Side-chain swaps in a minibinder against a Thalassolituus FMN-binding protein

The target is an FMN-binding protein from Thalassolituus, or possibly one domain of it.

Target sequence: MSSNVKTLWLQAEQKQEAQRVANIELRQARIKYWQAGDTCLWILSDIGKERPITFAVVTRAQKIERMEVMVFREARGDEIRLPAYTAQFVDQTLTDDGELSRHVDGISGATYSVRTMKRIARLALLLDRWITPNNASTVVGAE

Starting binder sequence: NDEEELSEEEEEEVIDFLKEFIEKYPKYYPLFKIVLKSLAVNDPELQETAEELLEKIEELEEEEQ

Predicted starting complex, target first:
Amino acid sequence: MSSNVKTLWLQAEQKQEAQRVANIELRQARIKYWQAGDTCLWILSDIGKERPITFAVVTRAQKIERMEVMVFREARGDEIRLPAYTAQFVDQTLTDDGELSRHVDGISGATYSVRTMKRIARLALLLDRWITPNNASTVVGAE
Amino acid sequence: NDEEELSEEEEEEVIDFLKEFIEKYPKYYPLFKIVLKSLAVNDPELQETAEELLEKIEELEEEEQ
């Protein structure tokens, strides 16, 4: 728990859900993360316009607490790293329909970056859901 | 082996992220410490840098008291 990166091993159904909900094709069988209590750090990448954008996403209790651009690899479109923009992702949750719970503004001239950031946000929320055990027989002790 | 390890490039990117955000997000110091301890154990080339950042977090925690 405290000494190494953790790994979520993805099942076929989870990959299908990521494709449907987040519009991200997960080709690898596993996703890496770190956890302190119920707070997780996810390092996730997906293609922007031509090159991948890497994000650091902090989740807790099926909610995004922070989302930051970790690596941006293009000359343009990095307005998504502005604090006023990243603030829109704080407290986002995933609705039953797989949408972000609050509207996220677009940015003129950074359409691909915005789209990718929203896709990664939805993915991080799915991942947090999947690592939370669902054990109906111990609902009181679940947590 | 079968263990999932971050690549050296990915570890360096995480270190750079922490350097940028360590003072901005003191709420996440417990999480950042776990990340840094993991990196220090897994990559000898990053051990000194990770330990320096751990010490910086501890200093910042004392200043917040």
């Amino acid at each position: 728990m405290s000494s190494n990166v953790k790994t979520l091993w993805l099942q076929a159904e989870q990959k299908q859900e990521a494709q449907r909900v987040a519009n991200i094709e997960l080709r690898q069988a596993r996703i890496k993360y770190w956890q302190a209590g119920d707070t997780c750090l996810w390092i996730l990448s997906d293609i922007g316009k031509e090159r991948p954008i890497t994000f650091a996403v902090v989740t807790r209790a099926q909610k995004i607490e922070r989302m930051e651009v970790m690596v941006f690899r293009e000359a343009r479109g990095d307005e998504i790293r502005l604090p006023a923009y990243t603030a829109q992702f704080v407290d986002q949750t995933l609705t039953d329909d797989g949408e972000l719970s609050r509207h996220v503004d677009g940015i003129s001239g950074a359409t691909y970056s915005v789209r990718t950031m929203k896709r990664i946000a939805r993915l991080a929320l799915l991942l947090d859901r999947w690592i939370t055990p669902n054990n109906a027989s111990t609902v009181v002790g679940a947590e | 082996n079968d263990e999932e390890e971050l690549s050296e490039e990915e570890e360096e990117e995480v270190i750079d992220f922490l350097k940028e955000f360590i003072e901005k997000y003191p709420k996440y110091y417990p999480l950042f410490k776990i990340v840094l301890k993991s990196l220090a154990v897994n990559d000898p080339e990053l051990q000194e840098t990770a330990e320096e950042l751990l010490e910086k977090i501890e200093e910042l925690e004392e200043e917040e008291q």

Every structure and binding outcome described here is a computational prediction, not a measurement.

The first step makes the swap V35M in the starting binder, our initial reference, and does not alter the predicted association with the target. In the binder's second helix, Val35 rests on the target's Trp34, and the longer methionine also reaches the target's Leu41. However, the pose shifts, with contacts gained and lost elsewhere, which may cancel any benefit. Valine stays.

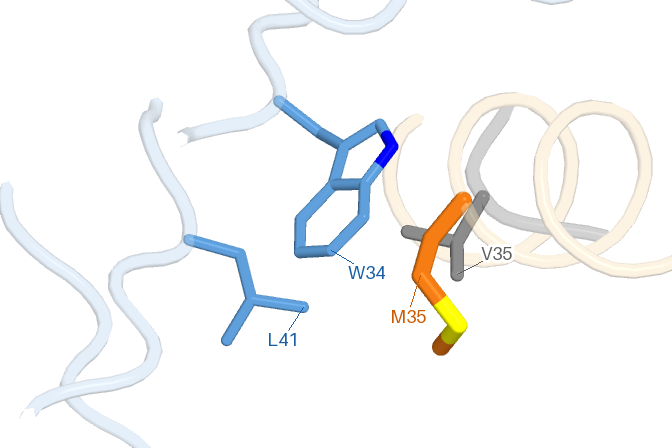
V35M beside the target's Trp34 and Leu41, with the old side chain in gray, the new one in orange and target residues in blue. Here and below, any dashes link polar atoms that lie close in one sampled model; the discussion ignores those that don't recur across predictions.

The predicted binding outcome for E4W, compared with the reference, is a wash. Glu4, in the binder's N-terminal loop, lies against the target's Thr7, Trp9 and Arg30 and forms a salt bridge with the arginine. Tryptophan merely grazes the target's Val5 and Lys32, while the binder's Ser38 gains a hydrogen bond to the target's Trp34. The salt bridge seems dispensable, but the swap is not kept.

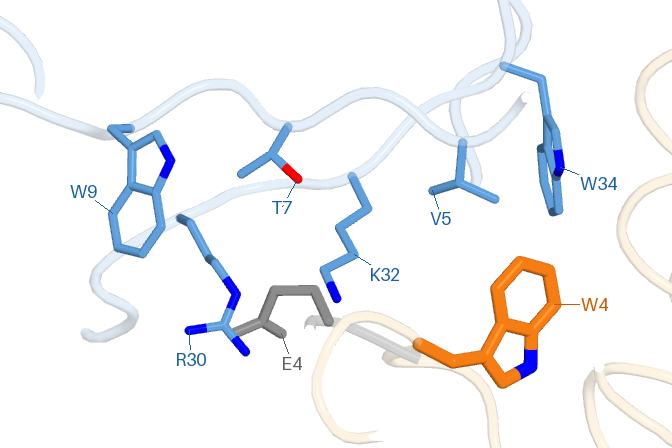
E4W with the target's Val5, Thr7, Trp9, Arg30 and Lys32.

Within the binder's first helix, E13F sharply decreases predicted affinity. Both side chains touch the target's Val71, but only glutamate can pair with its Arg73. This salt bridge appears to matter far more than the previous one, and Glu13 stays.

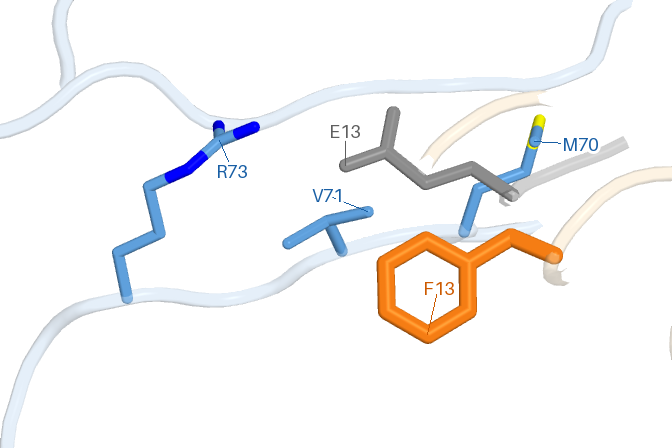
E13F with the target's Met70, Val71 and Arg73.

Relative to the reference, S38Y leaves the modelled association about the same. Ser38, in the second helix, touches the target's Asn4, whereas tyrosine spreads across its Val5, Lys32 and Trp34. There is room for a ring, but the wider contact brings no evident benefit, and serine is retained.

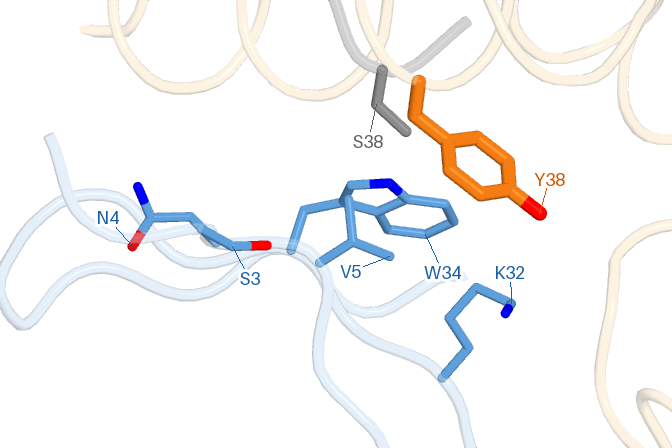
S38Y with the target's Asn4, Val5, Lys32 and Trp34.

For F21M, the computed outcome is a gain. The old and new side chains both lie against the target's Glu68 from the first helix, and the binder's Glu4 loses its salt bridge, so the contacts do not explain the improvement. Flexible methionine may simply fit better than a rigid ring. This design becomes the reference.

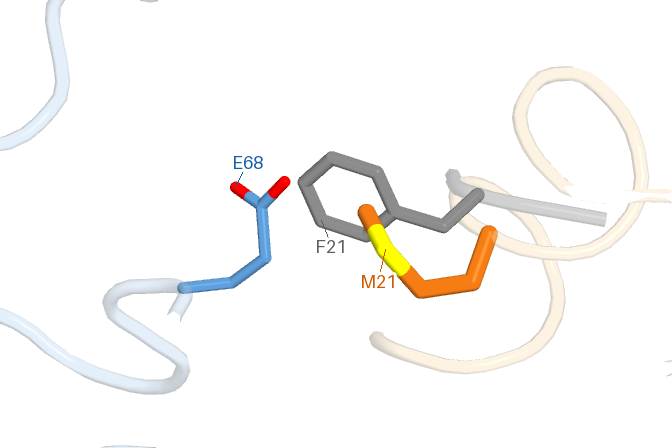
F21M beside the target's Glu68.

The D2K swap does not alter the binder's predicted affinity. Neither aspartate nor lysine holds a steady contact from this spot near the N-terminus, which probably explains why reversing the charge matters so little. The reference stands.

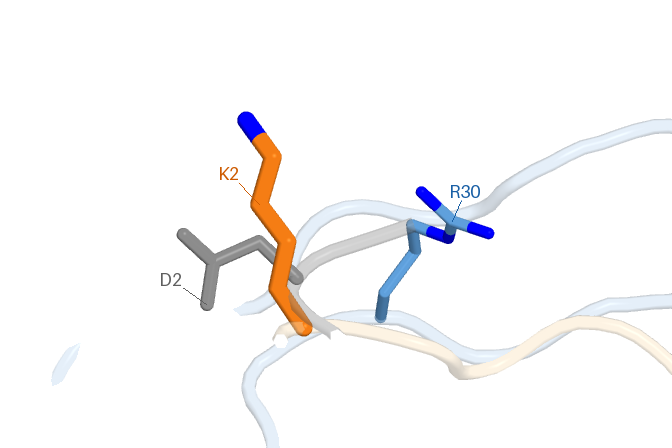
D2K with the target's Arg30.

Against the reference, L6K leaves the predicted association essentially unchanged. The loop residue Leu6 leans on the target's Trp34, while lysine finds no lasting partner. Leucine apparently contributes little, though it remains for the next step.

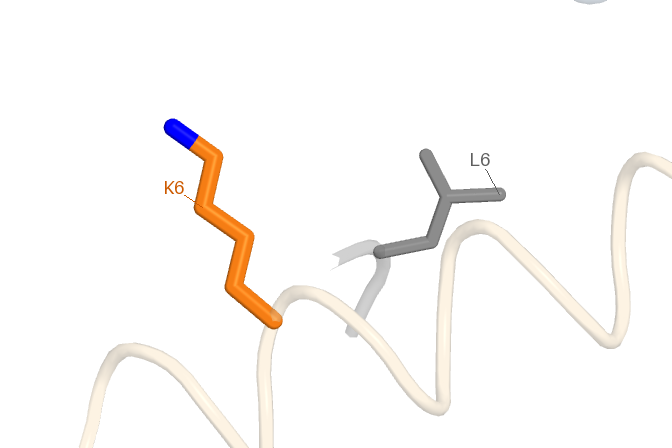
L6K, with the old binder laid onto the new pose and no target residue close enough to draw.

The predicted outcome for E5A, Y25S, L31Y and S38V together is a heavy loss, and no reliable pose emerges. In the reference, the binder's Glu5 and Ser38 only skim the target. Its Tyr25, between the helices, lies against the target's Arg66 and hydrogen-bonds to Glu68, while its Leu31, in the second helix, nestles among the target's Trp34, Gln35, Ala36, Leu41 and Val58. Removing the first ring or crowding the leucine's site could be responsible, but the step cannot separate the causes. All four swaps are dropped.

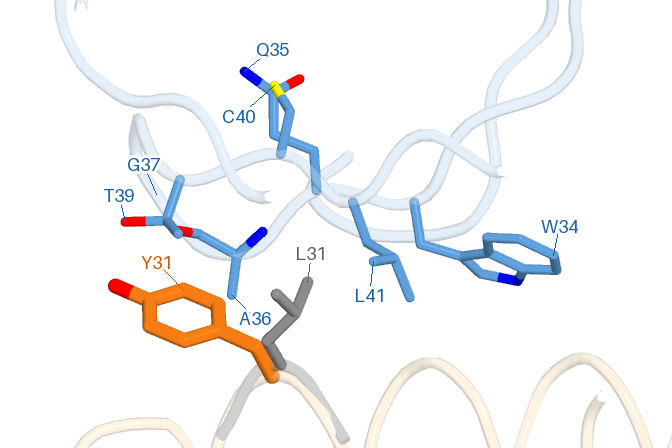
L31Y, with the variant laid onto the earlier design's pose, among the target's Trp34, Gln35, Ala36 and Leu41.

In the N-terminal loop, E4M has no clear effect on computed affinity. Glutamate's remaining contact with the target's Arg30 gives way to a glancing one between methionine and the target's Lys32. As with tryptophan, a nonpolar side chain finds little to hold here, and it is not adopted.

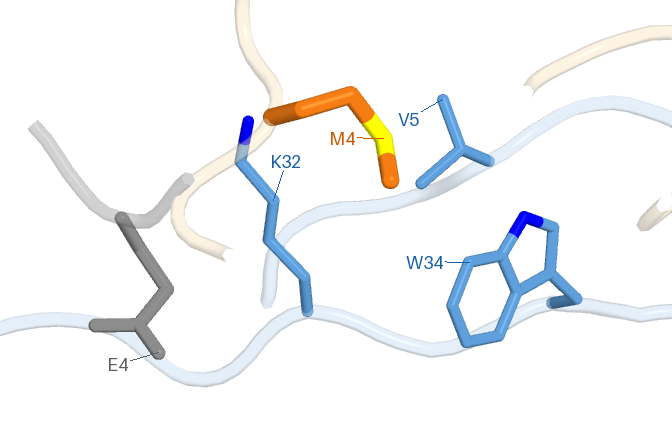
E4M, with the old binder laid onto the new pose, near the target's Val5, Lys32 and Trp34.

Relative to the reference, E3L neither strengthens nor weakens the modelled association. The binder's Glu3 brushes the target's Arg30, and leucine settles against both Ala29 and Arg30. Meanwhile the binder's Leu31 loses touch with the target's Val58, possibly offsetting the added packing. The reference is unchanged.

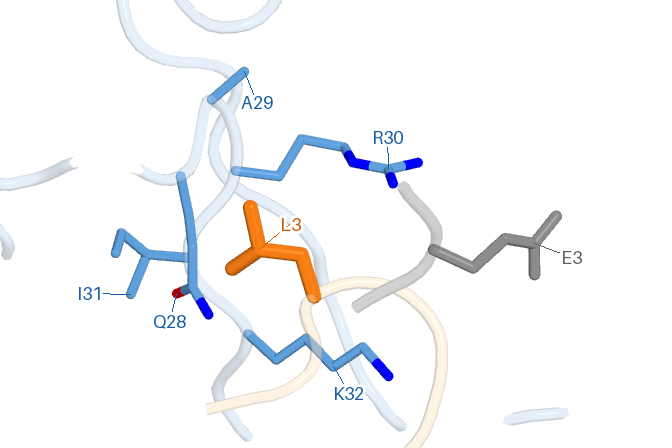
E3L, with the old binder laid onto the new pose, beside the target's Ala29 and Arg30.

The predicted outcome for L31E is a severe loss, with no dependable pose. Leucine fills a largely nonpolar site bounded by the target's Trp34, Ala36, Leu41 and Val58. Glutamate would have to shed water to place its charge there, a likely reason for the result. Because this swap comes alone, it shows directly how sensitive the position is. Leu31 stays.

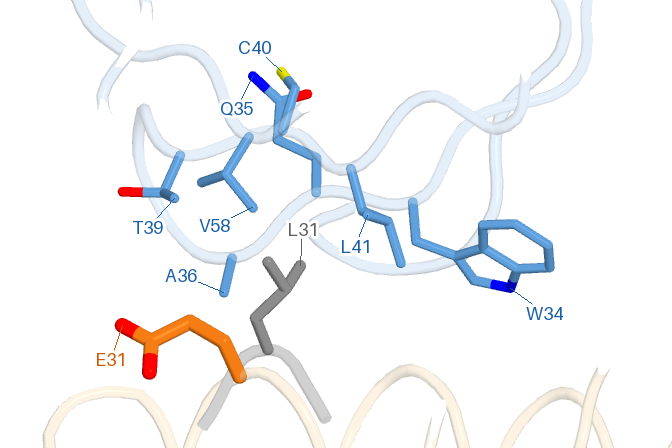
L31E, with the variant laid onto the earlier design's pose, among the target's Trp34, Ala36, Leu41 and Val58.

Together, E4S, V14L, F17I and M21Q decrease the binder's predicted affinity. Ser4 only grazes the target. In the first helix, Leu14 meets the target's Trp34 where valine met Met70. The binder's Phe17 spanned the target's Ala56, Glu68 and Met70, but isoleucine keeps only Met70, and Gln21 gives up methionine's contact with the target's Glu68. The binder's Tyr25 also loses its hydrogen bond, and its Glu10 replaces Glu13 as the partner of the target's Arg73. Thinner packing along the helix is a plausible cause, though no single swap can be blamed. None is kept.

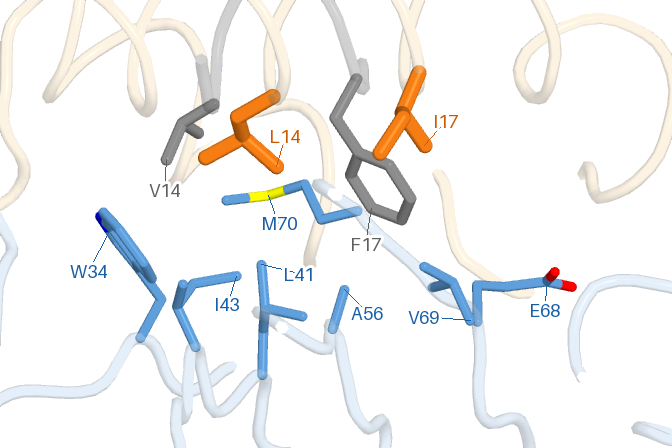
F17I and V14L with the target's Trp34, Ala56, Glu68 and Met70.

Compared with the reference, E4Q, K24R, Y28M and V35D greatly weaken the predicted association, leaving no trustworthy pose. The binder's Glu4 has already tolerated swaps, and its Lys24 hardly reaches the target's Glu68, so suspicion falls on the other two. Its Tyr28, between the helices, covers the target's Thr39, Val58 and Arg66 and hydrogen-bonds to Glu65, a bond methionine cannot reproduce. Asp35 would put a charge against the target's Trp34. Either could be costly, and the whole set is discarded.

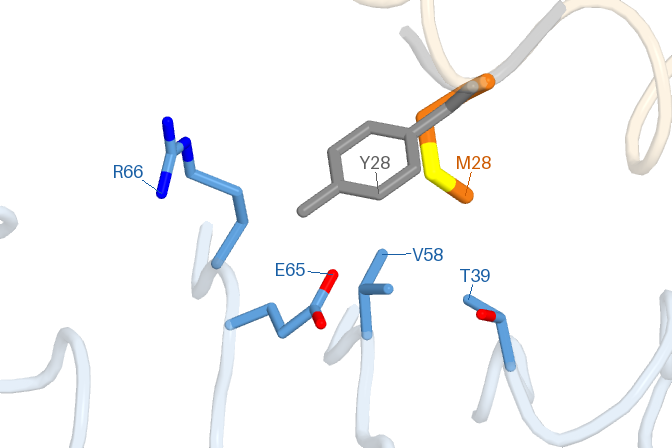
Y28M, with the variant laid onto the earlier design's pose, beside the target's Thr39, Val58, Glu65 and Arg66.

For E4D, E5D, V14I and I34V combined, the computed outcome is a gain. The binder's Asp4 makes only light contact, but Asp5 forms salt bridges with the target's Arg30 and Lys32, where glutamate merely brushed the lysine. Ile14 keeps valine's contact with the target's Met70. In the second helix, the binder's Val34 still touches the target's Trp34 but trades Ala36 for Asn4. The new charge pairs offer an attractive explanation, although the credit belongs to the set. All four enter the reference.

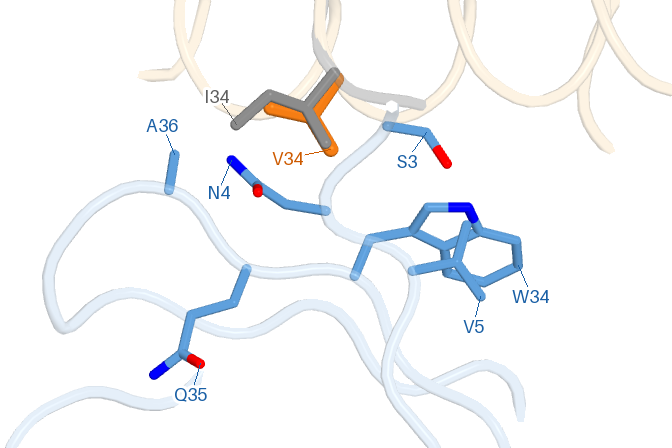
I34V with the target's Asn4, Trp34 and Ala36.

The V41E swap does not appreciably alter predicted affinity. The binder's Val41, in the second helix, has no steady partner, and glutamate just reaches the target's Ser3 and Asn4. A charge is probably harmless at this fringe because it can stay in water. Valine is retained.

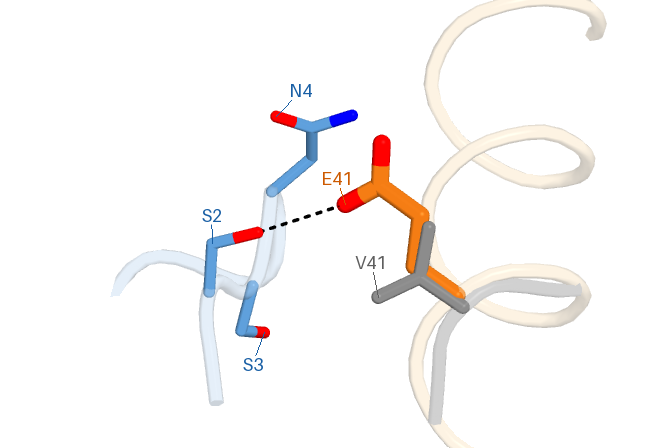
V41E near the target's Ser2, Ser3 and Asn4.

Relative to the reference, L6F strengthens the predicted association. Leucine touched only the target's Trp34, whereas phenylalanine spans Trp34 and Ile43. The binder's Ile14 and Ser38 also gain contacts with that patch, and its Asp4 hydrogen-bonds to the backbone of the target's Ala29, although its Lys27 loses a salt bridge to the target's Glu65. Lysine cost nothing at position 6, which suggests that leucine was too small to exploit a surface the ring can cover. Phe6 joins the reference.

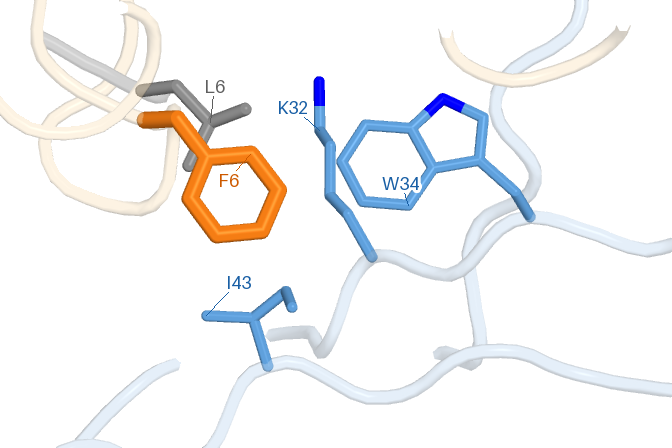
L6F with the target's Lys32, Trp34 and Ile43.

The predicted outcome for V35I is a loss. Like methionine earlier, isoleucine adds the target's Leu41 to the contact with Trp34, again without benefit. The binder's loop also rearranges: Asp4 loses its backbone hydrogen bond and takes over from Asp5 in pairing with the target's Arg30. The extra bulk may disturb how the binder sits, though the local contacts do not establish this. Val35 stays.

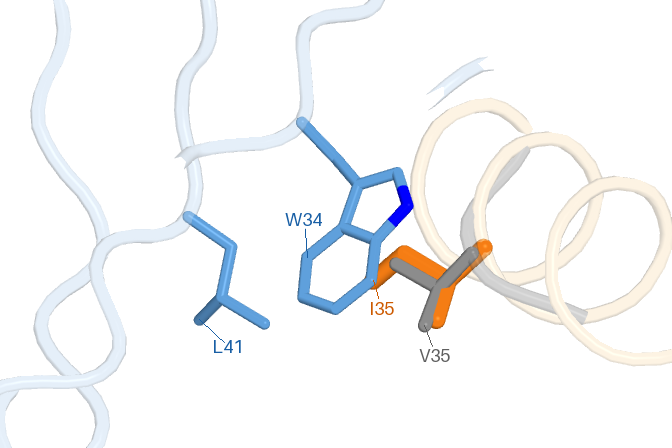
V35I beside the target's Trp34 and Leu41.

The best design carries E4D, E5D, L6F, V14I, F21M and I34V. It is predicted to bind far better than the starting binder, and its interface is modelled with confidence.

Final binder sequence: NDEDDFSEEEEEEIIDFLKEMIEKYPKYYPLFKVVLKSLAVNDPELQETAEELLEKIEELEEEEQ

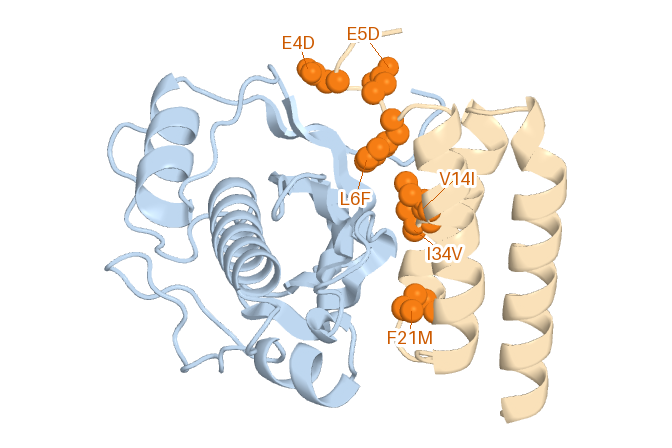
The final complex, with the target in pale blue, the binder in pale orange and side chains that differ from the start as orange spheres.

The predictions favor a binder that covers the nonpolar face of the target's strands. They favor leucine at binder position 31, beside the target's Trp34, Leu41 and Val58, with phenylalanine at 6 over Trp34 and Ile43, methionine at 21 and a compact valine at 35. The binder's Ile14 and Phe17 extend this cover to the target's Met70, though neither was tested alone.

Around that core, the predictions favor glutamate at binder position 13 facing the target's Arg73. With support only from combined swaps, they also favor aspartate at 5 facing the target's Arg30 and Lys32, and tyrosines at 25 and 28 bonding to its Glu68 and Glu65. They disfavor a charge at 31 and probably at 35, isoleucine at 35, and trading the acid at 13 for a nonpolar ring. The single swaps tried at binder positions 2, 3, 4, 38 and 41 make little predicted difference, so added contact at these edges is not in itself a reason to expect tighter binding.